An arginine on an exposed strand, with glutamates on one side and a hydrophobic patch on the other, marked the site on this SRPBCC family protein from Actinomycetes. The binder was an antibody Fv. All structures and binding outcomes here were computed, and none was measured.

Target: MSEILVEETVDRPIGAVWAVVSDVTGHRLPLTHVTTDPGEPGVGWRFAGVTALGPLRFTDSMVVTRWTPPSPERPDYAEYAVVKTGRLLSGWAEVTLESVAAARTTVRWREEIVVHPYALGRLAAPLTDRAVRAMFRRAVAEMLSRA

Starting Fv: VH: EVQLQESGPSLVKPSQTLSLTCSVTGDSVTSEGWSWIRKFPGNKLEYMGYIRASGRTYYHPSLKSRISITRDTSKNQYYLQLNSVTTEDTATYYCASSGLSVWGAGTTVTVSS VL: DIVLTQSPATLSVTPGDSVSLSCRASQSVDFDLHWYQQKSHESPRLLIKYALALLSGIPSRFSGSGSGTDFTLSINSVETEDFGMYFCQQSKGLSKTFGGGTKLEIK

Modelled complex:
Amino acid sequence: MSEILVEETVDRPIGAVWAVVSDVTGHRLPLTHVTTDPGEPGVGWRFAGVTALGPLRFTDSMVVTRWTPPSPERPDYAEYAVVKTGRLLSGWAEVTLESVAAARTTVRWREEIVVHPYALGRLAAPLTDRAVRAMFRRAVAEMLSRA
Amino acid sequence: EVQLQESGPSLVKPSQTLSLTCSVTGDSVTSEGWSWIRKFPGNKLEYMGYIRASGRTYYHPSLKSRISITRDTSKNQYYLQLNSVTTEDTATYYCASSGLSVWGAGTTVTVSS
Amino acid sequence: DIVLTQSPATLSVTPGDSVSLSCRASQSVDFDLHWYQQKSHESPRLLIKYALALLSGIPSRFSGSGSGTDFTLSINSVETEDFGMYFCQQSKGLSKTFGGGTKLEIK
């Protein structure tokens, strides 16, 4: 699957946007819930999205590879990154935030997902790249609406 | 799909300013960060600097007194200027997305009298 | 600056061999290390992001491992199209830096 980019600009300060996008438990995909390591996120922190389709479960495991909240040294920028560590899915995601005005933040969410064919052939609904991108854009937009 | 193409002189004299242009197609120059990288004879790569989507820049410390990266949104281009060049600036220059996933073809610049 | 030291400088192999290329950082870069291939007369190509993540369209014979200061790019059963230069690059520090490269050549 090719790279997906979602770019949204919201009328909120960077700290408010960070609080929403960096909370992986606030993810709102159908039939999916999130499990996490204890403690605060940071490099090496693991989390997983668990999707249930009837009796079958898919686990999308991730580890944080970059974690840069807004800081006094760099108040106009924040980012985090993850890689997928499970057998069924591989790939990466990057989320960057940049202030374009005092109360206006641009979010860029880049993601590439590689699906191992033998693991999902029976359970995947046939989805086009367009449908997957539309779902992803909607999920990001809904997340940002809570900022 | 995003494509990048470098253009500019292939020969520059010492002490002059090297000026290169990167033409961006398939995306807006303001929607992402863009970088300049060079490869010296001997296959050594140097990340020279980048311009973020906001217009803010970062430069490698060894170049910061001589380098400028700018952009022009009306032409959808971004630029490298490197002042006071010497023969040691002879290299192949690449433009690329700041995450280095998309690269231009490269342009070879020789600094010689 | 964070210095990346790649070894060996040159690796001569026969197609079908499996190889490992090393990149060592002067200080921890966590997972913020990326691998590129550059063939003659081509631009660099991103192979692996964040030490571990193989990009879409890259053959599965490529894999990456490591974290912190020691990283490995592995090629299982080298093919003739794999010959060229391989570079590691870190983005943990304020200055992004490249390793010196490993040349993979036919024996």
């Amino acid at each position: 699957m090719s790279e997906i980019l979602v770019e949204e600009t919201v009328d909120r300060p960077i700290g408010a946007v960070w609080a929403v996008v960096s909370d992986v438990t606030g993810h709102r995909l159908p039939l999916t819930h999130v499990t996490t390591d204890p403690g605060e996120p940071g490099v090496g922190w693991r989390f997983a999205g668990v999707t249930a389709l009837g009796p079958l479960r898919f686990t999308d495991s991730m580890v944080v590879t970059r974690w840069t909240p807004p800081s006094p040294e760099r108040p106009d920028y924040a980012e985090y990154a993850v890689v997928k560590t499970g057998r069924l899915l591989s790939g990466w995601a990057e989320v960057t935030l940049e202030s374009v005005a005092a109360a206006r933040t641009t979010v860029r969410w880049r993601e590439e997902i590689v699906v191992h064919p033998y693991a999902l052939g029976r359970l995947a609904a046939p989805l086009t790249d367009r449908a997957v991108r539309a779902m992803f854009r909607r999920a990001v937009a809904e997340m940002l609406s809570r900022a | 799909e995003v494509q990048l193409q470098e253009s500019g002189p292939s020969l520059v004299k010492p002490s002059q300013t090297l000026s290169l242009t990167c033409s961006v197609t398939g995306d807006s120059v303001t929607s992402e960060g863009w970088s300049w990288i060079r490869k010296f004879p001997g296959n050594k790569l140097e990340y020279m600097g980048y311009i973020r989507a906001s217009g803010r820049t970062y430069y490698h410390p060894s170049l910061k007194s001589r380098i400028s990266i700018t952009r022009d949104t009306s032409k959808n281009q971004y630029y490298l200027q490197l002042n006071s060049v010497t023969t040691e600036d002879t290299a192949t220059y690449y433009c690329a997305s700041s995450g280095l996933s998309v690269w231009g073809a490269g342009t070879t610049v020789t600094v010689s009298s | 600056d964070i210095v990346l030291t790649q070894s060996p400088a040159t690796l001569s192999v026969t197609p079908g061999d499996s190889v490992s290329l090393s990149c060592r950082a002067s200080q921890s870069v966590d997972f913020d290390l990326h691998w590129y291939q550059q063939k003659s007369h081509e631009s660099p190509r991103l192979l692996i992001k964040y030490a571990l993540a193989l990009l879409s369209g890259i053959p599965s014979r490529f894999s990456g491992s490591g974290s912190g200061t020691d990283f490995t790019l592995s090629i299982n059963s080298v093919e003739t199209e794999d010959f060229g230069m391989y570079f590691c690059q870190q983005s943990k520090g304020l200055s992004k830096t490249f390793g010196g490269g490993t040349k993979l050549e036919i024996k």

Binder residues are labelled HC (heavy chain) or LC (light chain), numbered sequentially along each chain; unlabelled residues are the target's. At the start, LC Asp32 paired with that arginine, Arg66, while the HC loops reached Asp76, Glu98, Arg108 and Arg110.

Versus the starting design, the mutant with HC Arg56Lys, LC Tyr50Leu and LC Ser56His was predicted to bind far more weakly. It could not be placed reliably on the target. LC Tyr50, in CDR-L2, had lain across Thr65, Ala81 and Val83 and hydrogen-bonded to Arg66 and Glu94. Leucine lacks both ring and hydroxyl, though the other mutations also altered contacting residues.

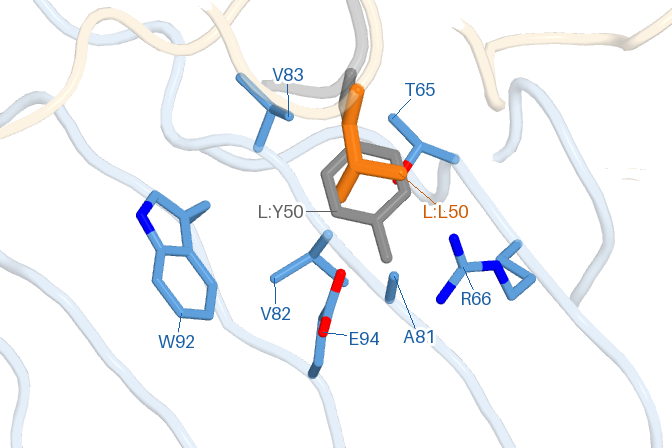
LC Tyr50Leu near Thr65, Arg66, Val83 and Glu94, with the old side chain gray, the new one orange and target residues blue. The close-ups each come from a single predicted structure, whose polar contacts are dashed; the description keeps to bonds found in a majority of the models.

Predicted binding, given LC Tyr50Leu and LC Leu55Asn, dropped steeply, again with no dependable pose. LC Leu55 had only grazed Trp92 and Glu112, so suspicion fell on the tyrosine replacement shared with the previous mutant.

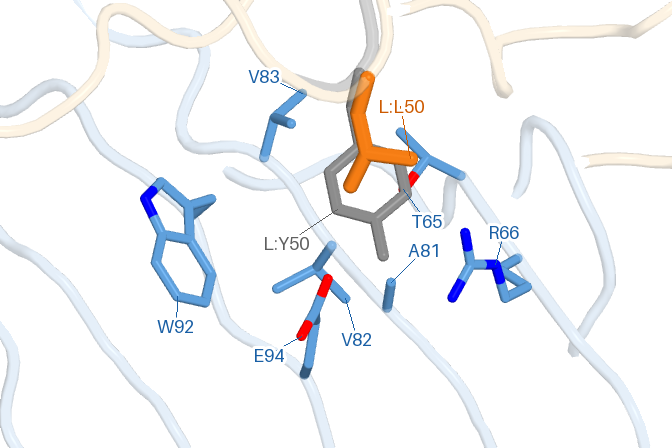
LC Tyr50Leu laid onto the earlier design's pose, near Arg66, Ala81, Val83 and Glu94.

Upon HC Ser54Asp and LC Leu52Ile, the complex was predicted to form far less readily. Its geometry was uncertain, but HC Ser54 had hydrogen-bonded to Glu98, which would plausibly repel an aspartate. The branched isoleucine might also have fitted poorly against Val83.

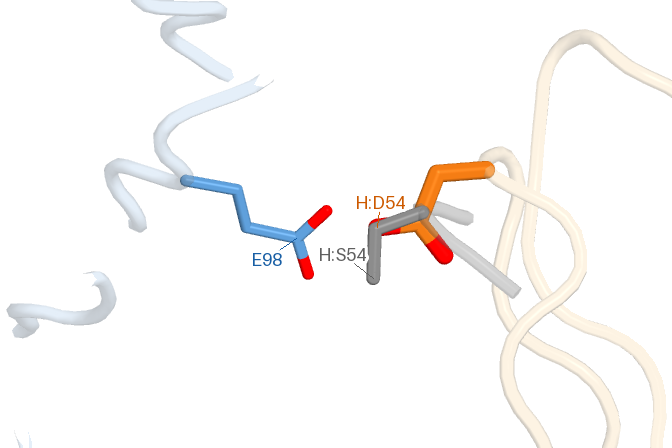
HC Ser54Asp beside Glu98.

The CDR1 mutations HC Glu32Asp, LC Asp30Gln and LC Phe31Tyr strengthened predicted binding, and this mutant became the working design. The shorter HC Asp32 kept the salt bridge to Arg110. LC Gln30 still rested on Val43, and LC Tyr31 on Val43 and Thr65. The HC Thr30 backbone gained a hydrogen bond to Arg108, but such similar contacts did not reveal which mutation helped.

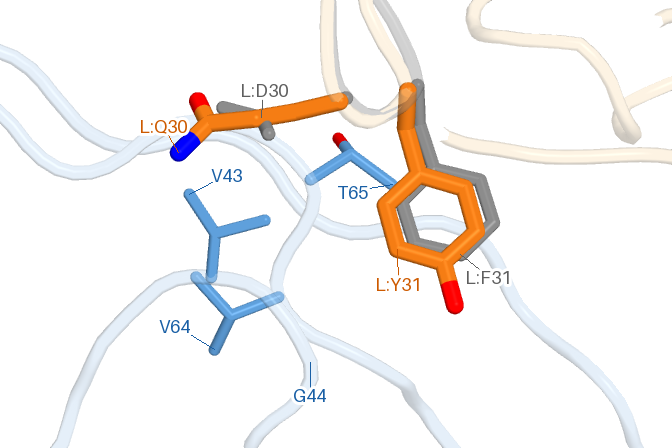
LC Phe31Tyr and LC Asp30Gln near Val43 and Thr65.

Versus the working design, the mutant with HC Asp32Ile, HC Arg56Lys and LC Leu55Met was probably a much weaker binder. No trustworthy pose emerged. Isoleucine could not replace the ion pair with Arg110, and lysine may have been a poor substitute for the arginine's broad guanidinium group at Asp76.

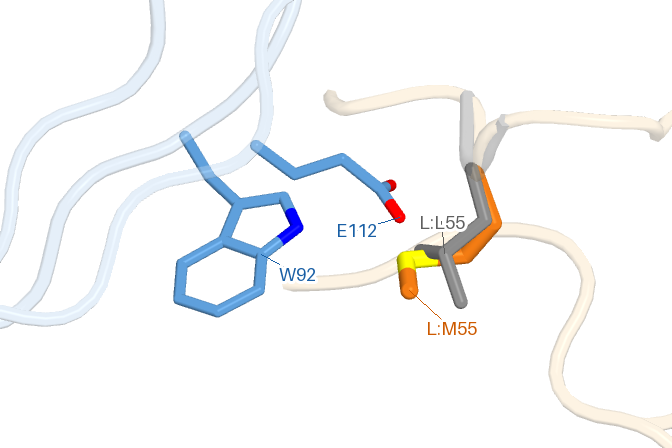
LC Leu55Met laid onto the earlier design's pose, near Trp92 and Glu112.

Modelled binding, given HC Ala53Ile and LC Leu55Met, dropped. Both had been marginal positions, and now HC Ile53 pressed against Arg108 and LC Met55 against Trp92. The HC Thr30 backbone bond to Arg108 disappeared, so the added bulk may have disturbed that loop.

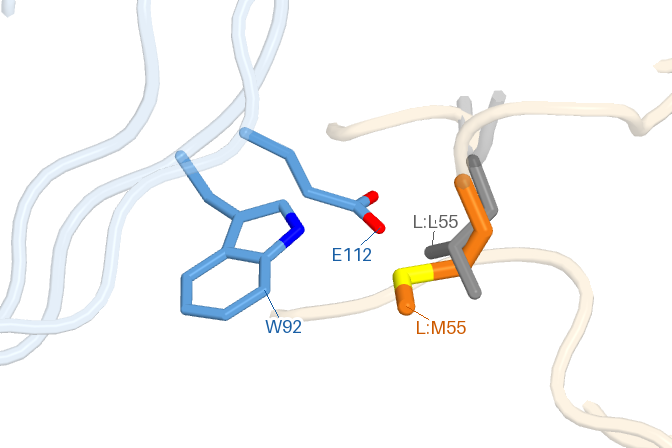
LC Leu55Met near Trp92 and Glu112.

Upon HC Ser31Asp, HC Asp32Trp and HC Ala53Gln, the modelled complex formed far less readily. HC Asp31 kept the backbone bond to Arg108 but brought negative charge close to Glu7. HC Trp32 lay against Leu5 and Arg110 at the cost of the salt bridge. A new hydrogen bond from HC Gln53 to Glu7 apparently could not offset the poorer charge match.

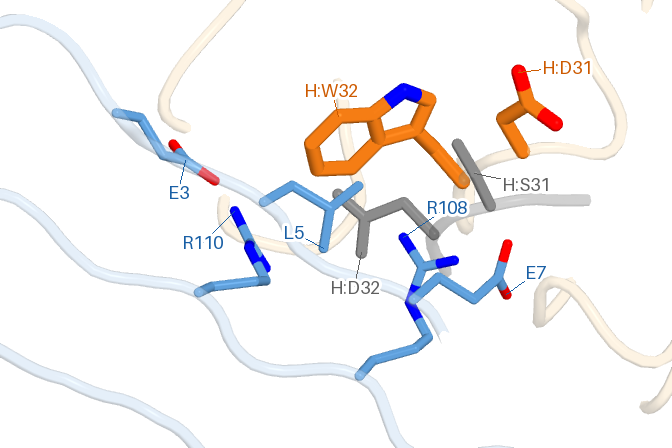
HC Asp32Trp and HC Ser31Asp near Leu5, Glu7, Arg108 and Arg110.

LC Asp32Ser in CDR-L1 and LC Leu94Glu in CDR-L3 strengthened predicted binding, and both entered the working design. LC Ser32 traded the salt bridge with Arg66 for a hydrogen bond. LC Glu94 paired with Arg74, where leucine had made no lasting contact. In effect an acid had moved to an unpaired arginine, a plausible source of the gain, although HC salt bridges to Arg108 and Glu98 also appeared.

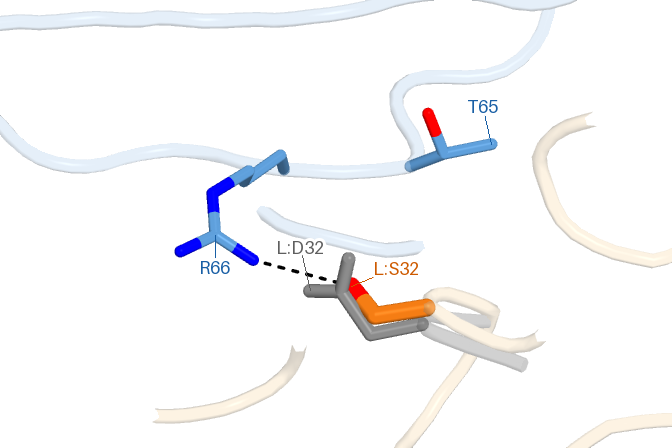
LC Asp32Ser near Thr65 and Arg66.

Versus the working design, the mutant with LC Gln30Asp, LC Tyr31Phe and LC Ser32Asp was probably the weaker binder. These reversions kept the Val43 and Thr65 contacts and restored the Arg66 salt bridge, but the backbones of LC Ser91 and LC Lys92 lost their hydrogen bonds to Arg66. An acid at LC position 32 may have drawn the arginine away from the CDR-L3 backbone.

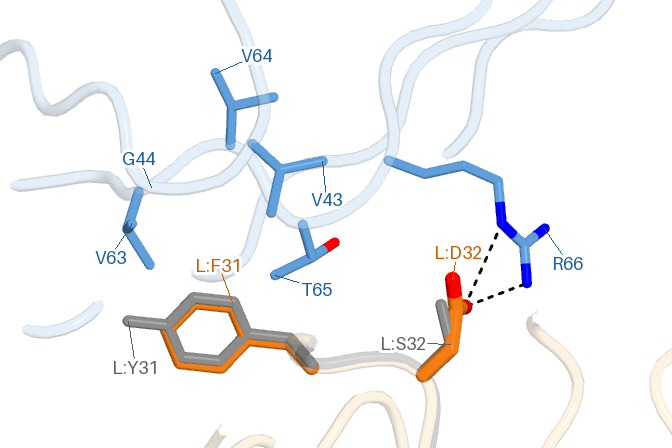
LC Tyr31Phe and LC Ser32Asp near Val43, Thr65 and Arg66.

Computed binding, given HC Ser54Ile, HC Ser101Gly and LC Ser56Leu, stayed about level, and the mutations were not kept. HC Ile54 touched Glu98 without the serine's hydrogen bond, and HC Gly101 gave up a faint contact with Glu3. LC Leu56 lost a bond to the Met1 backbone but lay against Met1, Glu112 and Val114. Nonpolar gains may have balanced polar losses.

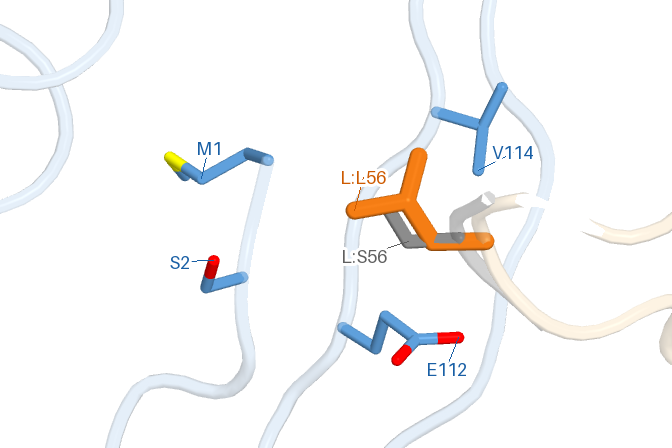
LC Ser56Leu near Met1, Glu112 and Val114.

Upon HC Gly99Lys and LC Ser91Asp, the complex was predicted to form more readily, and the pair joined the working design. In CDR-H3, where glycine had made no stable contact, HC Lys99 reached Glu79, though it also came close to the like-charged Arg66. LC Asp91 added a salt bridge to Arg66 while keeping its backbone bond. The acid may have eased that repulsion, but neither mutation was tested alone.

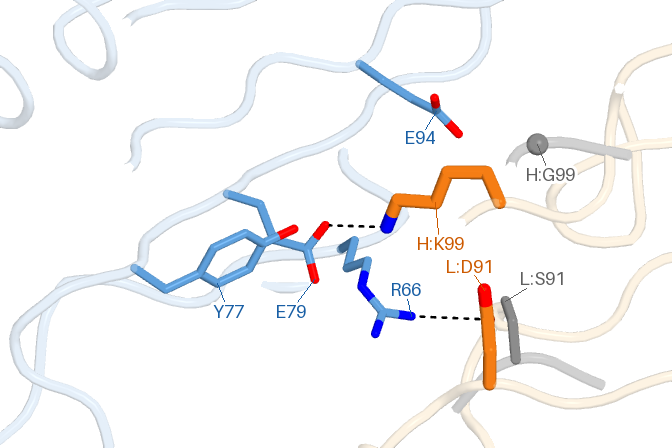
HC Gly99Lys and LC Ser91Asp near Arg66, Glu79 and Glu94.

The CDR mutations HC Ser31Pro, HC Ala53Val and LC Tyr31Trp left predicted binding about as it was, and were set aside. LC Trp31 extended the tyrosine's footprint to Gly44 and Val63, while HC Val53 only brushed Arg108. HC Pro31 lost the backbone bond to Arg108, and the HC Asp32–Arg110 and HC Arg52–Asp76 bridges also went. The larger ring perhaps compensated.

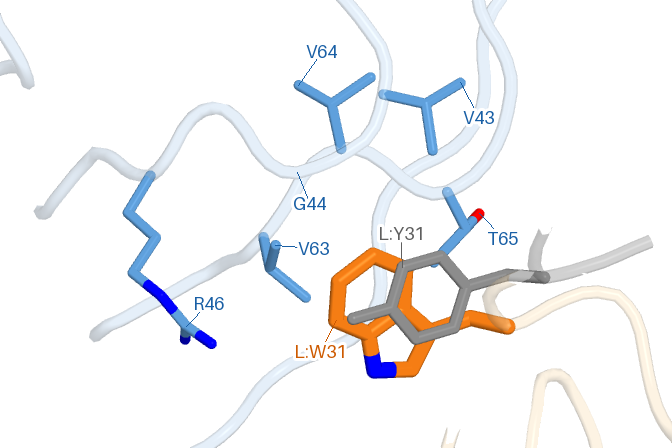
LC Tyr31Trp near Val43, Gly44, Val63 and Thr65.

Versus the working design, the mutant with HC Arg52Ile and LC Tyr50Phe was probably the weaker binder. HC Ile52 still touched Glu98 but lost the arginine's salt bridges to Asp76 and Glu98 and its contact with Tyr77. LC Phe50 covered the same surface as tyrosine without the hydrogen bond to Glu94. Either polar loss could have mattered.

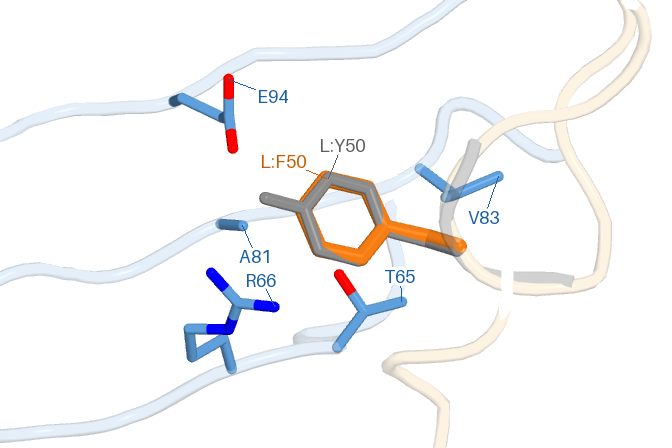
LC Tyr50Phe near Arg66, Ala81, Val83 and Glu94.

Predicted binding, given HC Arg56Lys, HC Lys99Phe and LC Ser32Gly, dropped sharply. HC Lys56 scarcely reached Asp76, the arginine's salt-bridge partner. HC Phe99 lay against Glu94 and Thr96 instead of pairing with Glu79, and LC Gly32 no longer bonded to Arg66. Leaving these charges without their partners was the likely cost.

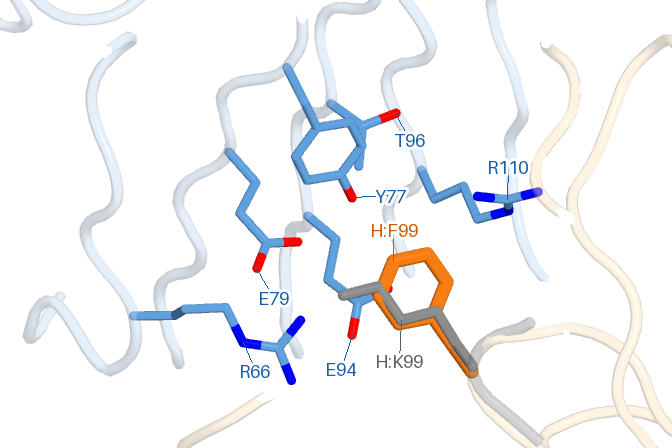
HC Lys99Phe near Glu79, Glu94 and Thr96.

Upon LC Ser32Ala and LC Glu94Asp, the modelled complex formed about as readily, and the working design stood. LC Asp94 kept the salt bridge to Arg74 despite its shorter reach. LC Ala32 only skimmed Arg66, suggesting that the serine's hydrogen bond was dispensable with LC Asp91 present.

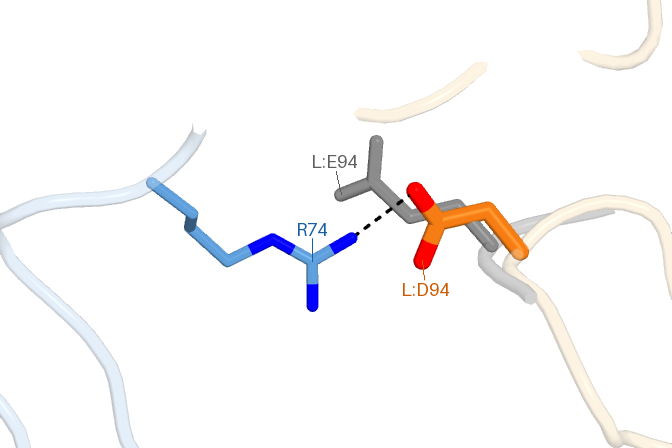
LC Glu94Asp beside Arg74.

The best design overall carried HC Glu32Asp and Gly99Lys with LC Asp30Gln, Phe31Tyr, Asp32Ser, Ser91Asp and Leu94Glu. It had a confidently modelled interface and was predicted to bind far better than the start.

Final Fv: VH: EVQLQESGPSLVKPSQTLSLTCSVTGDSVTSDGWSWIRKFPGNKLEYMGYIRASGRTYYHPSLKSRISITRDTSKNQYYLQLNSVTTEDTATYYCASSKLSVWGAGTTVTVSS VL: DIVLTQSPATLSVTPGDSVSLSCRASQSVQYSLHWYQQKSHESPRLLIKYALALLSGIPSRFSGSGSGTDFTLSINSVETEDFGMYFCQQDKGESKTFGGGTKLEIK

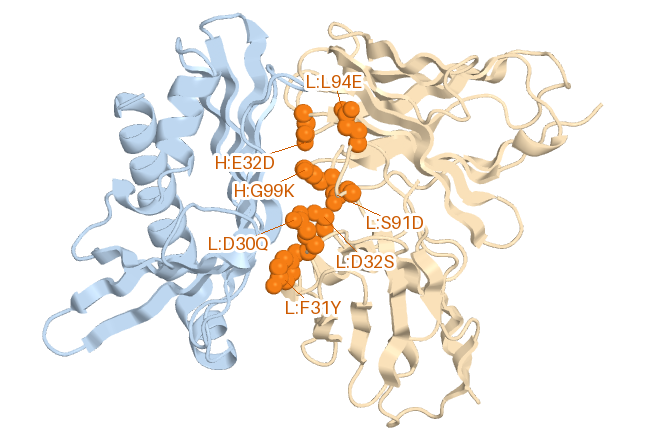
The whole final complex, with the target pale blue, the binder pale orange and side chains differing from the start as orange spheres.

The predictions favored matched charges around an aromatic centre, though mutations always came in groups, so individual roles remained inferences. Arg66 was best met by an acid at LC 91, the CDR-L3 backbone and a small neutral residue at LC 32. Arg74 accepted either acid at LC 94, and Arg110 paired with HC Asp32. The target's acids suited HC Lys99 at Glu79, HC Arg52 and HC Arg56 around Asp76 and Glu98, and LC Lys49 at Glu94. LC Tyr50 supplied a ring for Ala81 and Val83 and a hydroxyl for Glu94, while tyrosine or tryptophan at LC 31 covered Val43 and Thr65.

The predictions disfavored mutants with leucine at LC 50, lysine at HC 56, acids facing Glu7 or Glu98, or a residue larger than valine at HC 53. Mutants that swapped a salt-bridging side chain for a hydrophobic one consistently fared worse, and extra nonpolar contact at the rim at best broke even.